The target is a solute-binding protein family 3/N-terminal domain-containing protein from Arthrobacter.

Target sequence: MRVYGEIVNGSQKTLILALAMLLLLSACGGNYPADPYGTLQRATGGSLRVGVAQNEPFTSVVGSRPSGLEVDLIREYAERIGAEVQWETDGEDDLMEELSHGELDVVIGGITEHTPWKTEVGLTNPYATTTNAGGEQEKHVLAIRKGENAFLMDLERFLEGKELPI

Starting minibinder sequence: SLRELIAAAFFIAYLQNKLVEARRKLRKLLGKREANPGGPSELQREIEEDIEAARRKIERGKRRIARAKEKYAELAAQ

Structure prediction before any mutation:
Amino acid sequence: MRVYGEIVNGSQKTLILALAMLLLLSACGGNYPADPYGTLQRATGGSLRVGVAQNEPFTSVVGSRPSGLEVDLIREYAERIGAEVQWETDGEDDLMEELSHGELDVVIGGITEHTPWKTEVGLTNPYATTTNAGGEQEKHVLAIRKGENAFLMDLERFLEGKELPI
Amino acid sequence: SLRELIAAAFFIAYLQNKLVEARRKLRKLLGKREANPGGPSELQREIEEDIEAARRKIERGKRRIARAKEKYAELAAQ
């Protein structure tokens, strides 16, 4: 009595090779090193999770929907990467805690480079400078999860192309 | 330290109160939906978006409480 092992024939070899080529084509999409948490890859064509703290005129959370300059920037960026924005409104400290634990991708709310959170989160380069009532210049940043450098660079590239009325 | 343990306990209570308020907001939104069964399509969409956002906030609140309780347990074991 003989047991015959089936060998992969030519049509199966062709199917396996086609499957392997399809997988290789999928791997050619990225130009950035993978971030530890993959924020840019996940958000592109998916969801961008954004925390909004109240700080007019940059952000307003009065009413049912967030609004303001930084909200408009985020909507435009999300459209660029094909993401839907999931908004969370809260106090800045609560949002930054969520950001640091990966529950959010971005926090906005008129944050400046002097934020007390600079050691806990990643900050963009300043995208705008304003002058406060005391005549001091304030440099405005967006906050992201620390170590998400490809996401940071993509967001910064978008912001560099923007001219703001402030 | 005992100071850290006490602070962690107060933070859990703070988060629990925030979760209570988030649940109250969801109940208000569900009531708003029931009060507007034949309302304009735009209003209905906005209400549903607000309900979804409130549900996400509740789920995040639960995860924050879970993390805070883990931190408390770590401090208590020191």

All structures and outcomes described here are computed predictions, and none has been confirmed by experiment.

The first variant carries histidine in place of Phe11, in the binder's first helix, and predicted binding is improved. Phenylalanine makes no stable contact, whereas the polar imidazole ring forms a hydrogen bond with the target's Glu97, a plausible source of the gain. The target's Glu98 also exchanges one binder partner, Arg60, for another, Arg67. This variant becomes the template, the best design so far, on which further replacements are made and against which they are judged.

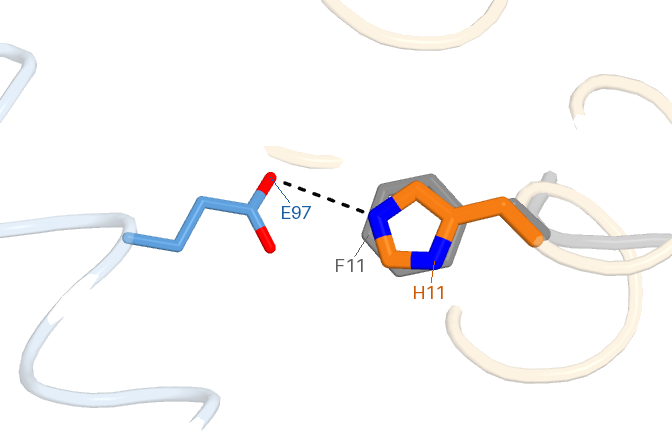
Histidine in place of Phe11 beside the target's Glu97, with the old side chain gray, the new one orange and target residues blue. Only one of the repeated predictions is pictured each time, with dashes for its possible hydrogen bonds; the description keeps to bonds found in a majority of the models.

With isoleucine in place of Ala53, lysine in place of Arg56, glutamate in place of Arg60 and isoleucine in place of Arg64, predicted binding is far weaker. No reliable complex emerges. In the template, these second-helix arginines form salt bridges with the target's Glu88, Asp90, Asp94, Glu97 and Glu98. Removing positive charge and adding a carboxylate opposite this acidic surface probably accounts for the loss, although no single replacement can be blamed.

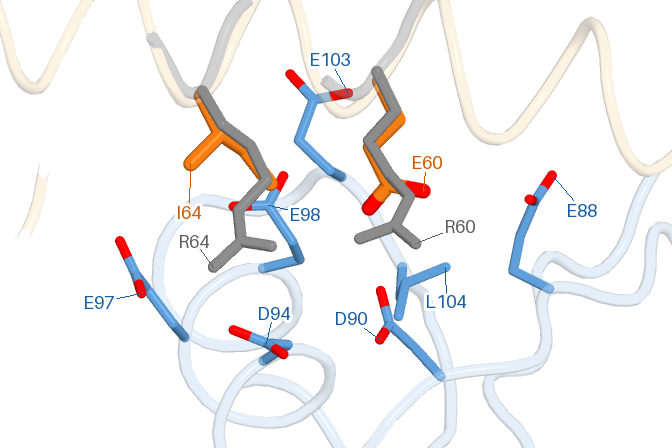
Isoleucine 64 and glutamate 60, overlaid on the template's pose, near target residues including Glu88, Asp90, Asp94 and Glu98.

Glycine in place of Ala9, together with alanine in place of Glu70, is predicted to be beneficial, and both are carried forward. Neither position holds a steady contact before or after. The binder's Arg60 switches its salt bridge from the target's Asp90 to Glu88, but the contacts do not clearly explain the gain.

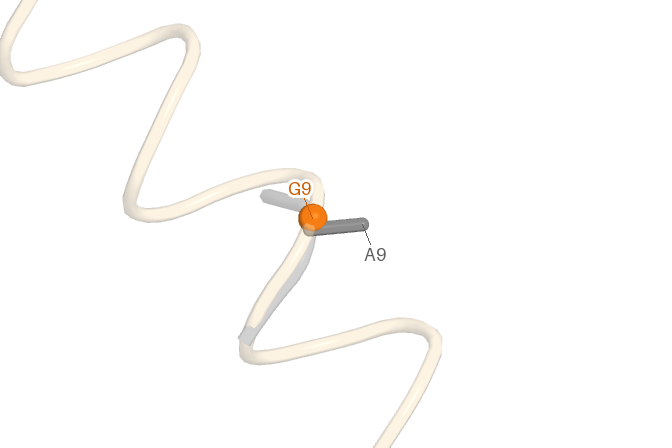
Glycine in place of Ala9, with no target residue close enough to be drawn.

Tryptophan in place of Glu46, alanine in place of Glu48 and lysine in place of Arg55 leave predicted binding essentially unchanged. Only position 46 of the three engages the target, trading a hydrogen bond to Ser64 for packing and a backbone hydrogen bond with Arg65, in the same loop. The binder's Asp50 also gains a salt bridge to that arginine. These exchanges yield no evident net advantage, and the template stands.

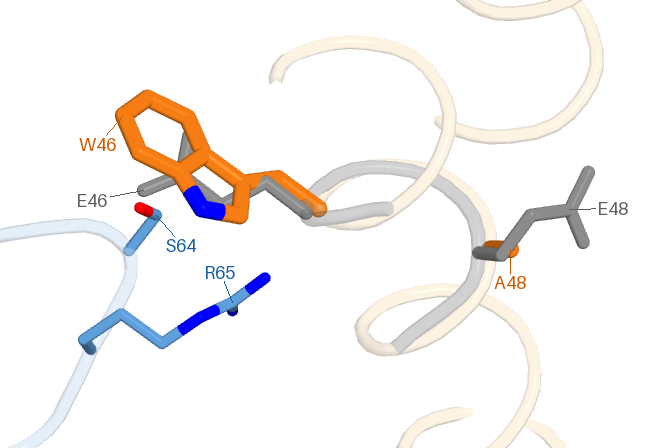
Tryptophan 46 and alanine 48, shown with the target's Ser64 and Arg65.

A variant with tyrosine in place of Asn17, glutamate in place of Lys32 and tryptophan in place of Glu46 is superior by the score and becomes the template. The indole rests against the target's Arg65, while the binder's Asp50 takes over the hydrogen bond to the target's Ser64 and packs there too. Positions 17 and 32 make no lasting contact. Aromatic rings pair well with arginine, but the same tryptophan appears in the preceding neutral variant, so it cannot take the credit alone.

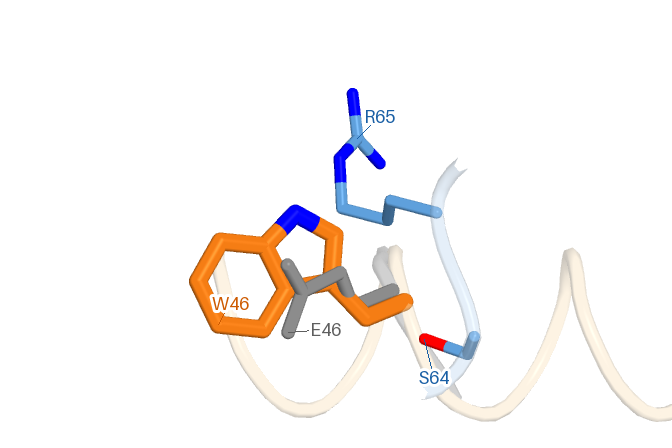
Tryptophan in place of Glu46, beside the target's Ser64 and Arg65.

Threonine in place of Ala8 and alanine in place of Gly39 are together predicted to be neutral, and are not adopted. Neither the first-helix site nor the loop site engages the target. The binder's Arg67 loses its salt bridge to the target's Glu103 at no apparent cost.

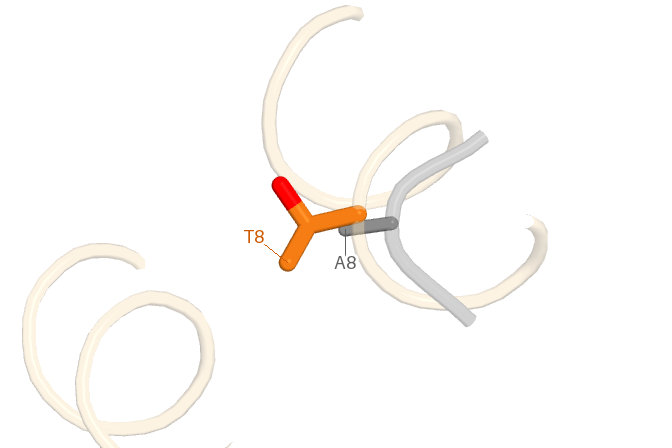
Threonine in place of Ala8, with no target residue within drawing range.

Tyrosine in place of Arg60 and glutamine in place of Arg64 bring a large predicted loss. The template's Arg60 lies across the target's Glu88, Glu98 and Glu103 and pairs with Glu88, while its Arg64 bridges Asp94, Glu97 and Glu98. The variant has no credible docked position. Both new side chains can form hydrogen bonds but lack charge, which suggests that polarity alone is insufficient at one or both sites.

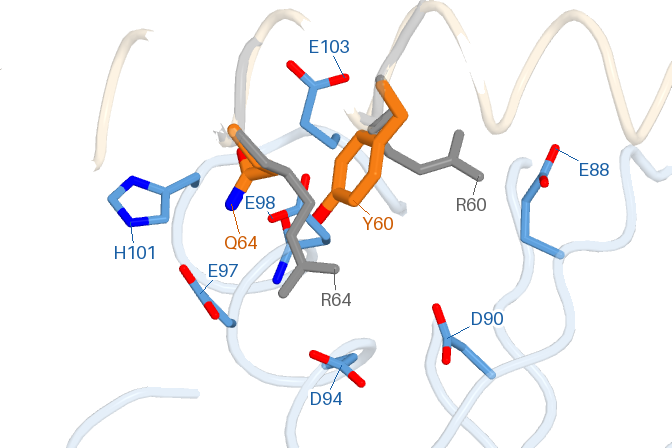
Tyrosine 60 and glutamine 64, overlaid on the template's pose, near target residues including Glu88, Asp94, Glu97 and Glu98.

Alanine in place of Arg67 is predicted to be strongly deleterious. The arginine packs against the target's His101 and forms salt bridges with Glu98 and Glu103, none of which a methyl group can reach. The binder's Arg64 also ceases to pack against Glu98. This lone replacement establishes position 67 as important in the model, without separating the contribution of charge from that of bulk.

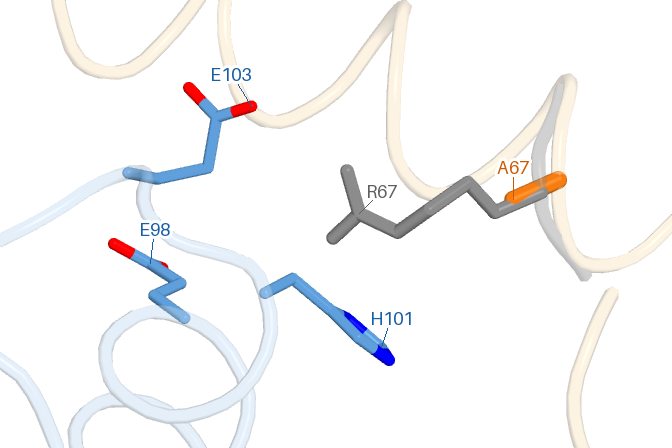
Alanine in place of Arg67, opposite the target's Glu98, His101 and Glu103.

Alanine in place of both Glu21 and Gly39, arginine in place of Gln44 and leucine in place of Gly61 give a predicted gain, and all enter the template. None makes a steady target contact. Elsewhere, the binder's Lys57 and Arg60 gain salt bridges to the target's Asp90 and Glu98, respectively, while its Asp50 releases Ser64 and its Arg67 releases Glu98. The benefit may be indirect: the binder becomes more positive, complementing the acidic site, and leucine favors a helix more than glycine does.

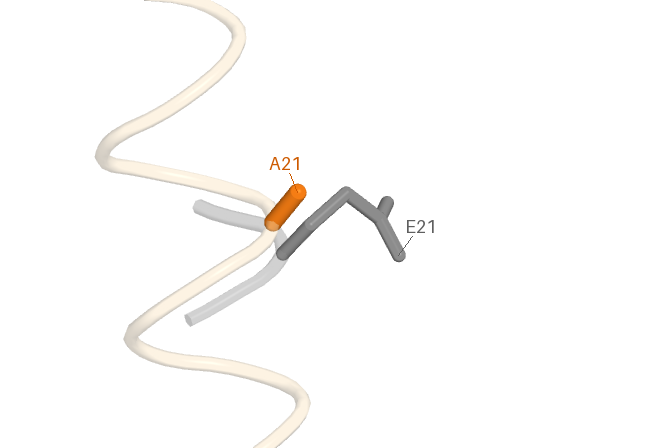
Alanine in place of Glu21, with no target residue near enough to appear.

With valine in place of Arg56, predicted binding is about the same, and the template is retained. The short side chain gives up packing on the target's Gln86 and a salt bridge to Glu88, although the binder's Lys57 now packs against Glu88. Neighboring contacts rearrange, and the binder's Arg60 approaches the like-charged Arg49 of the target. Despite its contacts, Arg56 appears dispensable.

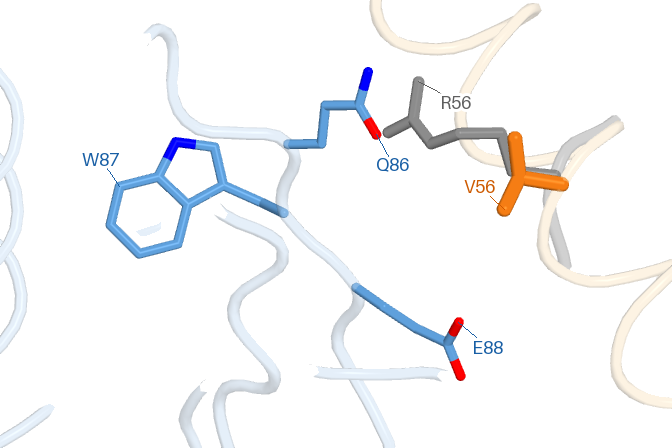
Valine in place of Arg56, beside the target's Gln86, Trp87 and Glu88.

Predicted binding is greatly reduced by glutamate in place of Asp50 combined with aspartate in place of Arg56. Their respective salt bridges to the target's Arg65 and Glu88 disappear and the binder shifts, separating its Tyr14 from the target's Asp94 and its Lys18 from Asp90. Since valine is tolerated at 56, the missing arginine is an unlikely explanation by itself. Repulsion between the new aspartate and Glu88, a poorer fit at 50, or both may be responsible.

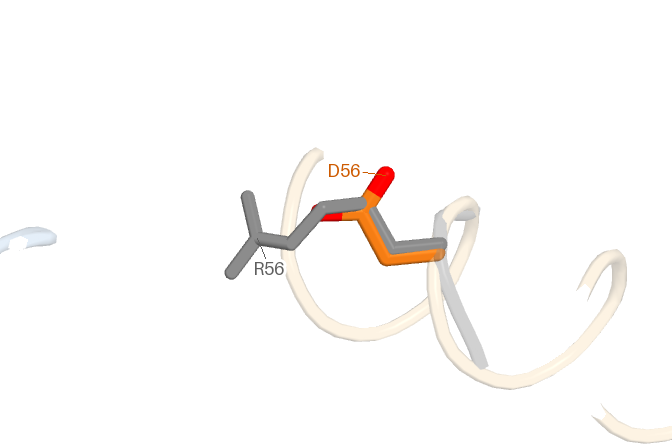
Aspartate in place of Arg56, with the template superimposed on the variant and no target residue close enough to be drawn.

Lysine in place of Glu49, asparagine in place of Asp50, methionine in place of Lys57 and phenylalanine in place of Arg67 make a variant far inferior by the score. Its placement on the target is uncertain. The template's Glu49 and Asp50 both pair with the target's Arg65, which a lysine would be expected to repel. Methionine cannot reproduce the bonds from Lys57 to the target's Asp90 and Thr89 backbone, nor phenylalanine the salt bridge to Glu103. The damage cannot be apportioned among them.

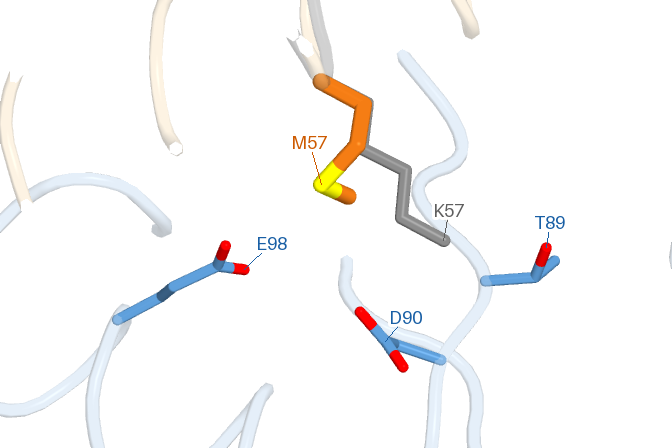
Methionine in place of Lys57, overlaid on the template's pose, near the target's Thr89, Asp90 and Glu98.

Methionine in place of Tyr14, glutamate in place of Arg64 and lysine in place of Arg67 are predicted to be highly deleterious. Again no dependable complex is modelled. Methionine lacks the hydroxyl with which Tyr14 can bond to the target's Asp94, and glutamate 64 would face the acidic Asp94, Glu97 and Glu98. That charge reversal is a likely contributor, though it is not tested alone.

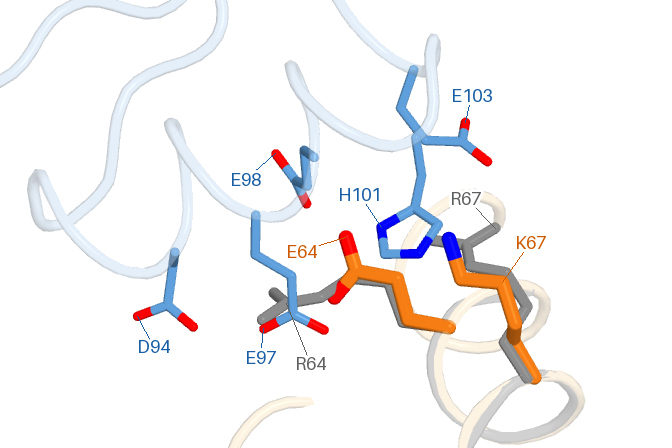
Glutamate 64 and lysine 67, overlaid on the template's pose, near the target's Asp94, Glu97, Glu98, His101 and Glu103.

Valine in place of Ala13, glutamine in place of Glu42, glutamate in place of Trp46 and tyrosine in place of Arg67 leave predicted binding roughly unchanged, so the template remains. Positions 13 and 42 make no stable contact, and glutamate 46 preserves tryptophan's contacts with the target's Arg65. Tyrosine 67 forfeits the salt bridge to the target's Glu103 but still packs against His101. Set beside the alanine result, this suggests that reaching His101 matters more than charge, provided the other replacements are not compensating.

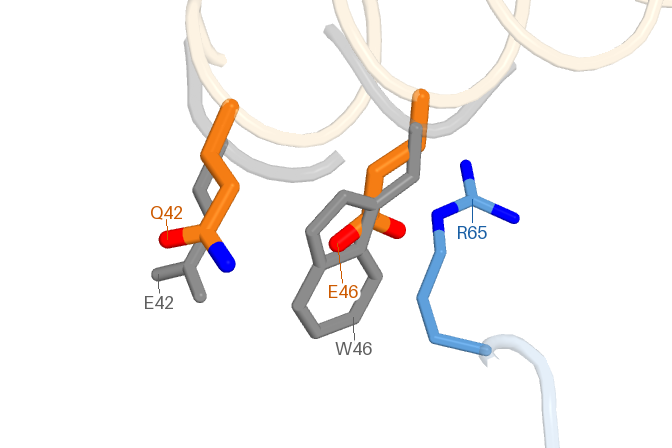
Glutamate 46 and glutamine 42, shown with the target's Arg65.

With alanine in place of Lys18, predicted binding is much weaker. This first-helix lysine forms salt bridges with the target's Asp90 and Asp94 and packs against the latter. Its truncation alone leaves no trustworthy binding position, implying that a long, positive side chain here anchors the complex.

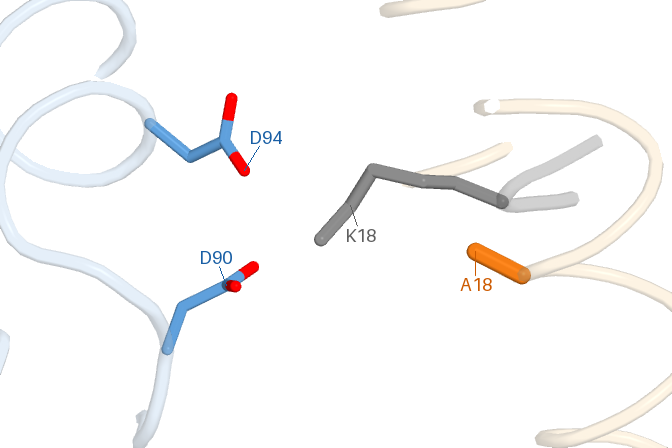
Alanine in place of Lys18, facing the target's Asp90 and Asp94.

A large predicted loss follows from arginine in place of both Ala53 and Lys57, leucine in place of Arg56 and lysine in place of Arg60. Residues 53 and 56 make no steady contact, while arginine 57 bridges the target's Asp90 and Asp94, and lysine 60 its Glu88, Asp90 and Glu98. The binder shifts, however, and its Tyr14 loses Asp94 while its Lys18 loses Asp90. New salt bridges apparently do not compensate for displacing the first helix.

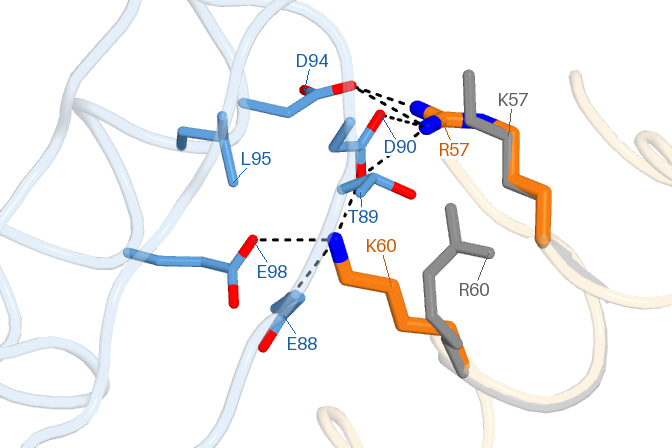
Lysine 60 and arginine 57, with the template superimposed on the variant, near target residues including Glu88, Asp90, Asp94 and Glu98.

Alanine in place of Gly9, asparagine in place of Tyr17, phenylalanine in place of Trp46 and arginine in place of Glu52 reduce predicted binding. Phenylalanine still packs against the target's Arg65 but lacks the backbone hydrogen bond, and the binder's Lys57 loses its bond to the target's Thr89 backbone. The other sites have no steady contacts, although those at 9 and 17 undo parts of earlier gains. The cause remains unresolved, and the template is kept.

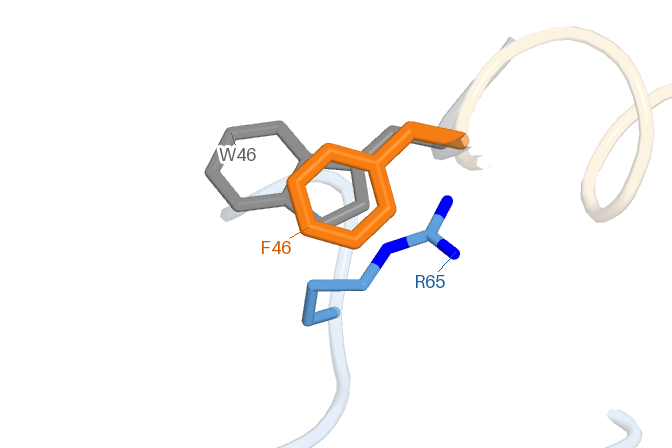
Phenylalanine in place of Trp46, beside the target's Arg65.

Leucine in place of Glu42, aspartate in place of Trp46 and lysine in place of Arg55 are predicted to be neutral and are not retained. Aspartate only grazes the target's Arg65, and the other two sites do not engage the target. Extensive packing at position 46 therefore seems optional.

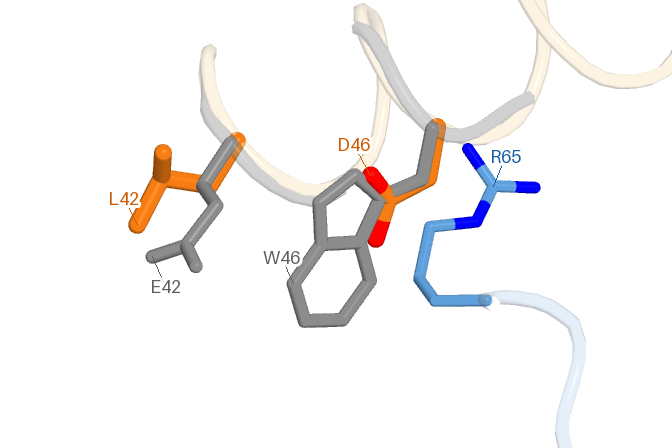
Aspartate 46 and leucine 42, shown with the target's Arg65.

The best design is the ninth variant, which is far superior to the starting design by the score and has a confidently predicted interface. Its accumulated replacements are Gly9, His11, Tyr17, Ala21, Glu32, Ala39, Arg44, Trp46, Leu61 and Ala70, of which only His11 and Trp46 steadily contact the target.

Final sequence: SLRELIAAGFHIAYLQYKLVAARRKLRKLLGEREANPGAPSELRRWIEEDIEAARRKIERLKRRIARAKAKYAELAAQ

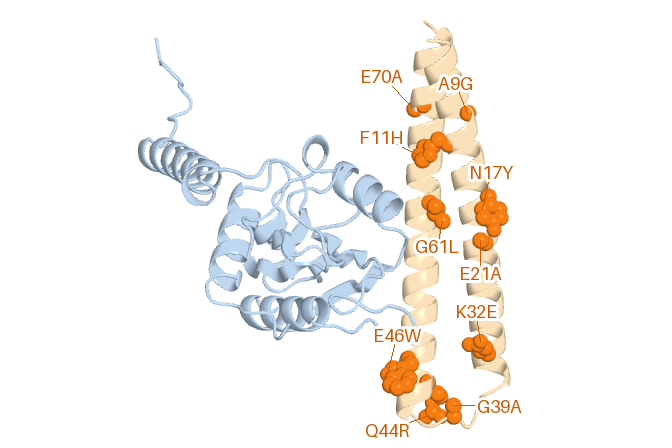
The whole final complex, with the target pale blue, the binder pale orange and side chains that differ from the start as orange spheres.

The predictions favor a binder that presents long, positive side chains to the target's acidic surface, from Glu88 to Glu103. Lys18, facing Asp90 and Asp94, has the clearest individual support for that role. Arg60 and Arg64 appear central, since every variant altering either fares far worse, though neither is replaced alone. Position 67 seems to need enough bulk to pack against the target's His101, as arginine and tyrosine do. Hydrogen-bonding rings at 11 and 14 suit the target's Glu97 and Asp94, and the binder's Lys57 links to Thr89 and Asp90. Opposite the target's Arg65 the charge pattern reverses, and acidic residues at 49 and 50 appear appropriate. Positions 46 and 56 allow more latitude. The predictions argue against alanine at 18 or 67, carboxylates facing the acidic patch, and combinations that pull the binder's first helix away from the target's Asp90 and Asp94.